# A minibinder along the strands of an IS66 accessory protein

The surface this binder covers is built around two β-strands of TnpB, an IS66 family insertion sequence element accessory protein from an unclassified Anaerobiospirillum. Both strands offer backbone hydrogen bonds and isoleucine side chains, and a loop leads into the second. The 68-residue minibinder lays a strand along each, with its two helices adding contacts.

Target: MLLPKHTRIIIINKPVNARLGIPGMMNLLFSNSLGLFWDGVEPITVVTFNLKQRICKILTVDDSGITCSSRVLRRGRFQYMLRHELMPTSIKRHELEALLQEGTIKRFNRQRF

Starting binder: MAVIIFPPDDEDELVIFPVSNDPRAIRRAKRVVRRLLRRLRRRGREGSRNYRRYASFLAFLEEKERRQ

Modelled complex:
């Protein structure tokens, strides 16, 4: 479930249908998005959420294969502000991992937006 | 369609880019990317993977802006 190291990470800032499998995810993400060029070599990881942010799908693409995983929290929703379209900001890698693992980040709040 | 791009890097910090068709968001993203590129140039890192990624992203943003 953790984010692979050494991979470019992209979070889709719009809800994505959680019923899509690998072919649907690849088609949606790479045919319609300029920021998701995959050169056939460098691994890339794409993180998506459904409309209610109850389901997170993580697509990892590398030169050996494609993995699509789904994570559903037992309680609550993923508490990421996916629809915040104001300013570029930063996040620590471990904060993103905690969000994906547990749905929230308790120690390092996103107030620097 | 908005896409946030996090370049993988050798640091603990990831930069979130709220990519959209909104001209204001595009202009703001360009400013930040240019600052990141300048920082890398000052450190002699123009050959780095992150420099190439940010430069590629800047070109993408400029193309989106032209299509406005």
């Amino acid at each position: 479930m953790l984010l692979p190291k050494h991979t470019r990470i992209i979070i889709i800032n719009k809800p994505v249908n959680a019923r899509l499998g690998i072919p649907g995810m690849m088609n949606l993400l790479f045919s319609n998005s300029l920021g998701l060029f995959w050169d056939g070599v460098e691994p890339i990881t794409v993180v998506t959420f459904n409309l209610k942010q109850r389901i997170c799908k993580i697509l990892t693409v590398d030169d050996s294969g494609i993995t699509c995983s789904s994570r559903v929290l037992r309680r609550g929703r993923f508490q990421y502000m996916l629809r915040h379209e104001l300013m570029p900001t930063s996040i620590k890698r471990h904060e993103l991992e905690a969000l994906l693992q547990e749905g929230t980040i308790k120690r390092f709040n996103r107030q620097r937006f | 369609m908005a896409v946030i791009i996090f370049p993988p890097d050798d640091e603990d910090e990831l930069v979130i880019f709220p990519v959209s068709n909104d001209p204001r968001a595009i202009r703001r993203a360009k400013r930040v990317v240019r600052r990141l590129l300048r920082r890398l140039r000052r450190r002699g890192r123009e050959g780095s993977r992150n420099y190439r990624r940010y430069a590629s992203f800047l070109a993408f943003l400029e193309e989106k802006e032209r299509r406005q």

All structures and outcomes here are computed, and none has been tested by experiment. Each mutant is made from, and compared with, the best design so far, the incumbent.

## The paired strands

I4P changes a residue in the binder's first strand that hydrogen-bonds backbone to backbone with target I11 and packs against I11 and N13. The mutant is predicted to engage the target less strongly than the starting design, and it finds no reliable pose. Proline lacks an amide hydrogen and fits poorly in a sheet, so it probably disrupts the pairing.

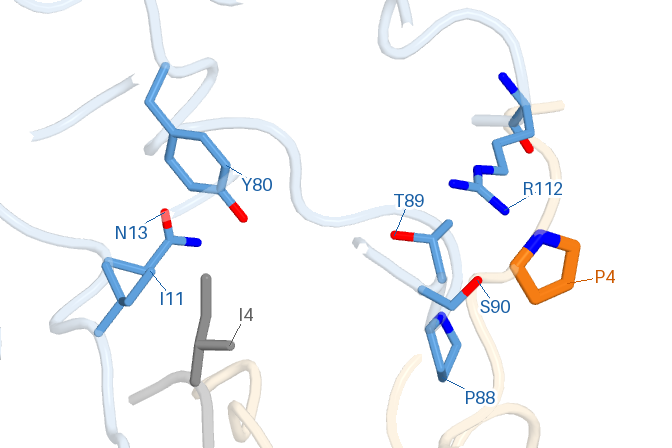
I4P laid onto the earlier pose near target I11 and N13, with the old side chain gray, the new one orange and target residues blue. In every panel, a dashed line is a polar contact in that particular model; the text goes by what most predictions agree on, which may be fewer bonds.

I16N falls in the second strand, where the isoleucine pairs with the backbone of target T89 and leans on I91. Its predicted effect is to weaken binding, and the binder's placement becomes uncertain. Asparagine is polar and a poor strand former, likely a bad neighbour for a hydrophobic side chain.

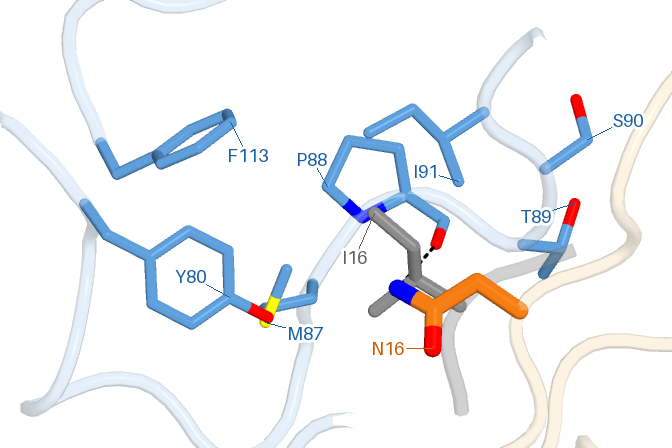
I16N with target T89, S90 and I91.

V3Y replaces a first-strand valine that only grazes target I10 through N13. The model suggests that it enhances recognition, and the mutant becomes the incumbent. Y3 packs against target N13 and L82 and hydrogen-bonds to the L82 backbone, a reach valine lacks. The modelled pairing also shifts by one residue: Y3 now partners target I11, I5 partners I9, and M1 bonds to the N13 backbone. The tyrosine plausibly anchors this register.

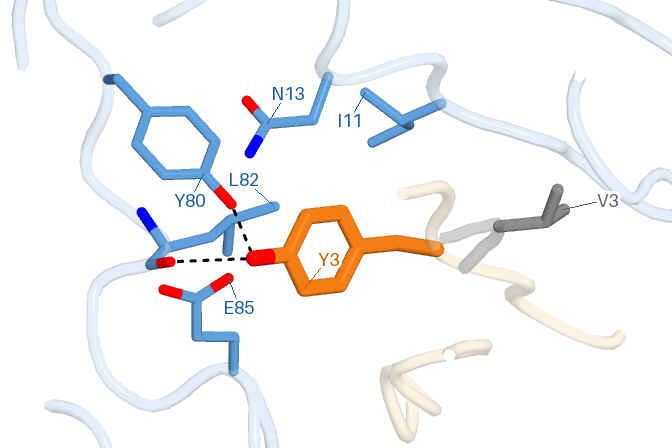
V3Y near target I11, N13 and L82, with the old binder laid onto the new pose.

## Around the target's E85–P88 loop

R24K alters a residue in the binder's first helix that has no consistent contact with the target. The mutant is predicted to bind about as strongly as the incumbent and is not kept. Lysine makes no lasting contact either and preserves the charge, so little seems to change.

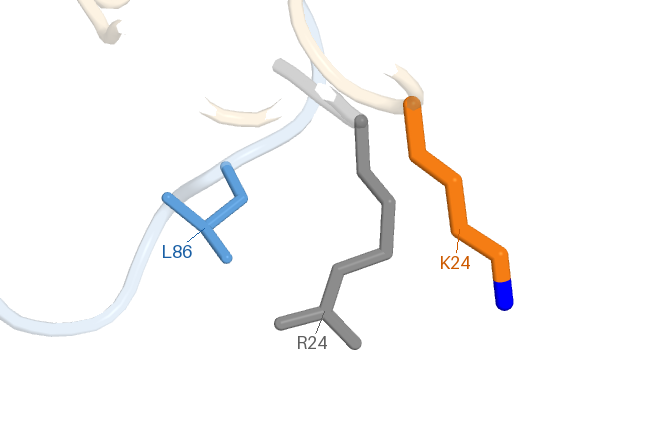
R24K near target L86.

P18G removes a second-strand proline that rests against target E85, L86, M87 and P88. The computed effect is to weaken binding greatly, leaving no dependable pose. The proline probably supplies both a compact ring that fits the loop and a constrained backbone, and glycine offers neither.

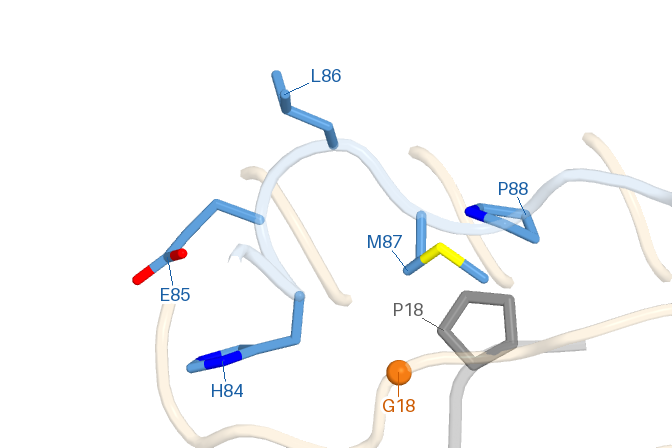
P18G with target E85, L86, M87 and P88.

R28K changes a first-helix arginine that packs on target M87. The model suggests that recognition is essentially unaffected, and the incumbent stays. Lysine touches the same methionine, so the contact apparently does not need arginine's guanidinium group.

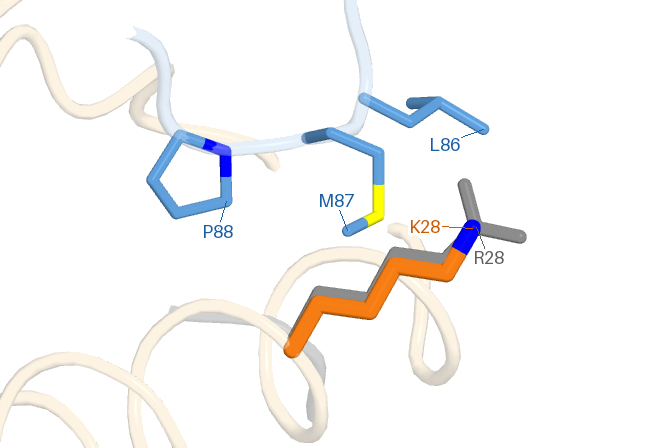
R28K with target L86, M87 and P88.

## Strand side chains and their surroundings

A2I/V15L changes both binder strands. A2 only skims target I10 through N13, L34 and L36, while V15 packs against F113. The mutant is expected to bind about as strongly as the incumbent, and neither mutation is retained. I2 settles against target I10 and L34, whereas L15 gives up F113 and merely brushes T89 and S90. A gain may offset a loss, but the pair cannot be separated here.

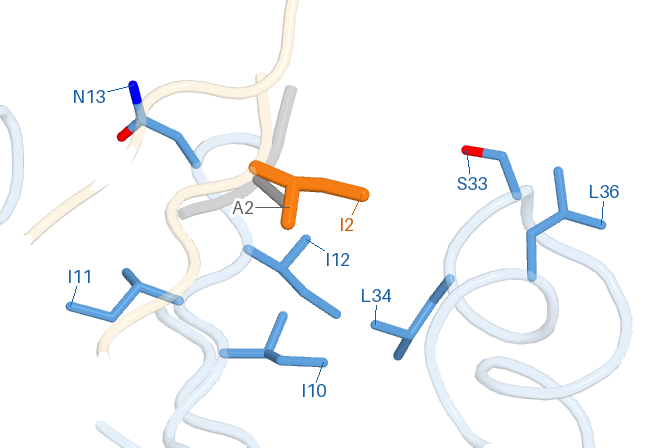
A2I with target I10, L34 and L36.

A25P replaces a first-helix alanine that sits against target L86. It is predicted to weaken binding. The proline does not keep that contact, and binder P18 loses target P88. Proline interrupts helical hydrogen bonding and may distort the way this helix meets the loop.

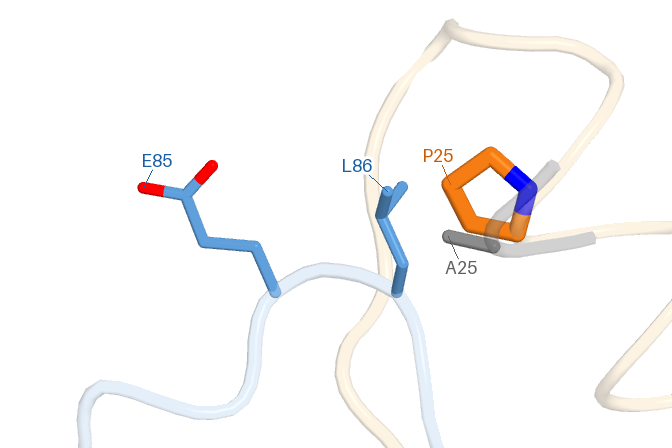
A25P with target E85 and L86.

F17M swaps out a second-strand phenylalanine that packs on target P88. The model suggests that this hinders recognition. Methionine holds no stable contact, and binder Y3 loses its hold on target L82. Aromatic faces stack well on proline rings, which a flexible chain probably cannot mimic.

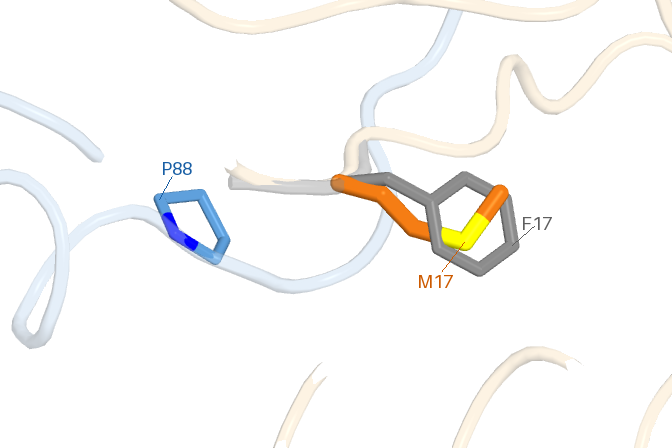
F17M beside target P88.

P7N changes the loop after the first strand, where the proline lies against target H6 and T7. The mutant is predicted to bind less strongly than the incumbent. N7 hydrogen-bonds to target R93, but its old packing is gone, and binder I4 and F6 both lose target F37. The new bond apparently does not repay the loss of a rigid, closely packed ring.

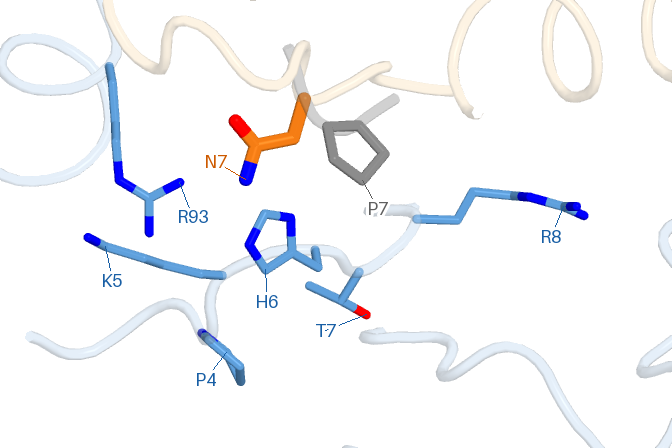
P7N with target H6, T7 and R93.

I5F/V19H involves a strand residue and a loop residue. I5 pairs with the backbone of target I9 and packs against I9 and I11, while V19 hardly reaches G35. The modelled effect is a large weakening of binding, with no trustworthy pose. Phenylalanine may crowd the isoleucines, or histidine may be too bulky or polar for its site; either or both could be responsible.

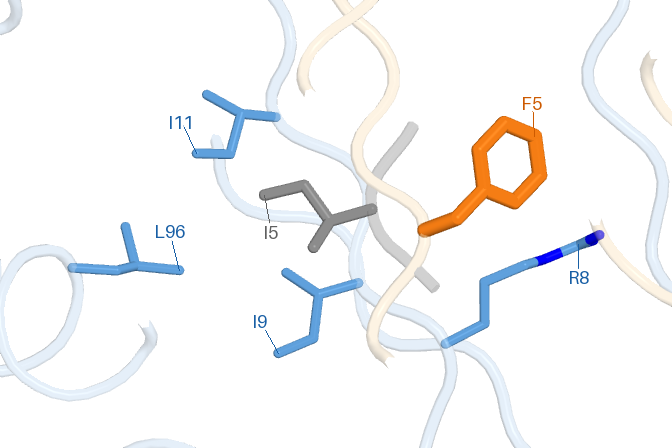
I5F with target R8, I9 and I11.

## The polar margins

A2I/D12E combines the isoleucine seen earlier with a change in the loop between the binder's strands. A2 has only its glancing contacts, and D12 scarcely meets target K92 and R93. The model suggests greatly enhanced recognition, and both mutations pass into the new incumbent.

I2 packs on target L34. E12 packs against K92 and R93, pairs backbone to backbone with R93, and hydrogen-bonds to the R93 and H94 backbone and the H94 side chain. Glutamate's extra methylene plausibly brings the carboxylate within reach of this basic patch. That network is an appealing explanation, especially as A2I/V15L was neutral, but neither mutation is tested alone.

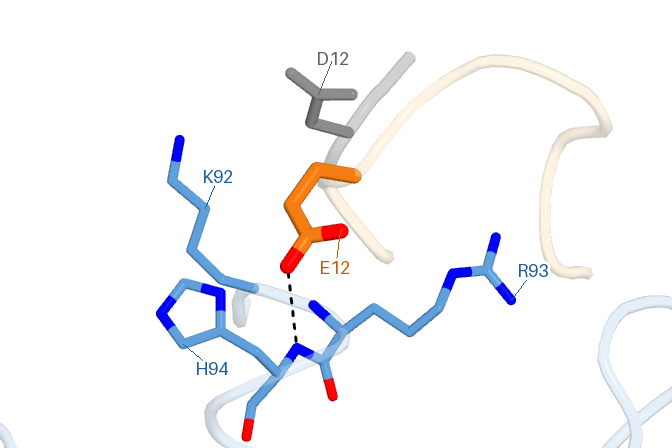
D12E with target K92, R93 and H94.

R53N changes a second-helix arginine that forms a salt bridge with target E42 and hydrogen-bonds to the H6 backbone, while lying close to the like-charged R8. The mutant is predicted to bind more strongly than the incumbent and takes its place. N53 hydrogen-bonds to target R8, and binder R49 leaves H6 to take over the E42 salt bridge. The likely benefit is that a repulsion becomes a hydrogen bond while E42 still has a partner.

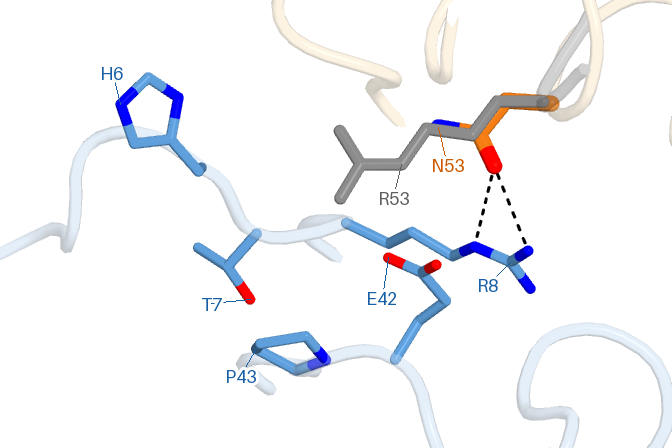
R53N with target H6, R8 and E42.

## The hydrophobic flanks

F60Y adds a hydroxyl to a second-helix ring that packs against target L36 and F37. Predicted binding is left much as it is, so the mutation is not adopted. Y60 keeps F37 but loses L36, and its hydroxyl finds no partner on the target. Either ring seems adequate.

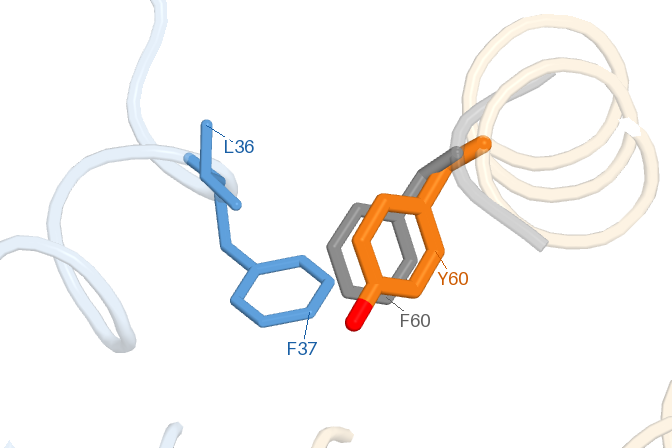
F60Y with target L36 and F37.

P18F returns to the second-strand proline, which in this incumbent rests on target E85 and M87. The model suggests that it severely hinders recognition. Phenylalanine touches E85 and L86 instead, while binder D22 and A25 both lose L86. Since glycine also fares badly, the site seems to need proline's particular shape and backbone constraint, with extra bulk no substitute.

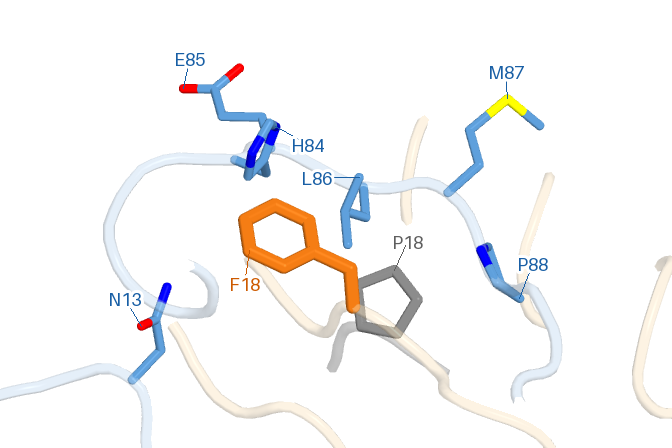
P18F with target E85, L86 and M87.

R28V puts a β-branched residue in place of the helical arginine that packs on target M87. The mutant is predicted to bind less strongly than the incumbent. Valine keeps M87 and adds P88, while binder M1 loses E85, so the local contacts do not explain the drop. Valine's low helix propensity is one possible cause.

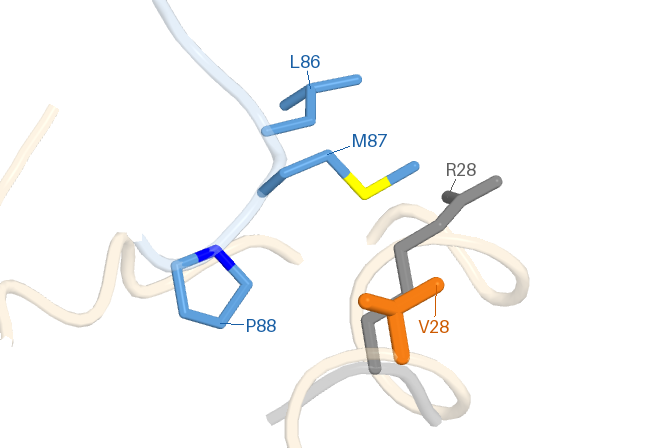
R28V with target L86, M87 and P88.

R28A trims the same arginine, packed on target M87, to a methyl group. The computed effect is to leave binding about as it is, and the incumbent stands. Alanine still touches M87, so neither length nor charge appears necessary. Arginine, lysine and alanine all suit helices, which may be what separates them from valine.

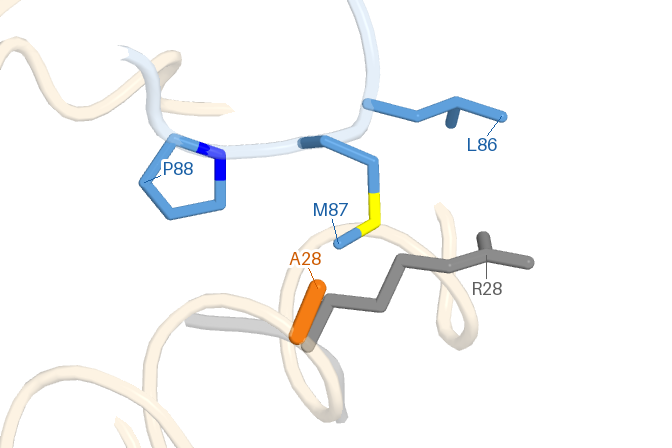
R28A with target L86, M87 and P88.

## What the target asks of a binder

The best design carries A2I/V3Y/D12E/R53N. It is predicted to bind far better than the starting design, with a confidently modelled interface.

Final binder: MIYIIFPPDDEEELVIFPVSNDPRAIRRAKRVVRRLLRRLRRRGREGSRNYRNYASFLAFLEEKERRQ

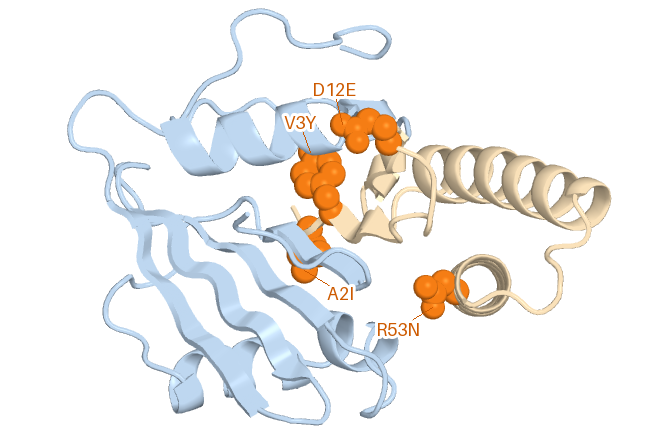
The final complex, with the target pale blue, the binder pale orange and the side chains that differ from the start as orange spheres.

The predictions favor two well-paired binder strands. In the first, M1, Y3 and I5 bond to the backbone of target N13, I11 and I9, and the tyrosine reaches L82. In the second, hydrophobic L14 and I16 pair with target I91 and T89. The target's E85–P88 loop is best met by binder F17, P18 and A25, while position 28 seems to need only a helix-friendly residue. Binder P7 is preferred over asparagine beside target T7, and position 60 accepts phenylalanine or tyrosine against F37.

At the margins, the models favor a neutral hydrogen-bonding residue at binder position 53 beside target R8, leaving E42 to binder R49. They also favor, as a pair, isoleucine at position 2 against target L34 and glutamate at 12 against K92–H94. They disfavor proline at binder positions 4 and 25, asparagine at 16, methionine at 17, glycine or phenylalanine at 18, valine at 28, and the combination I5F/V19H.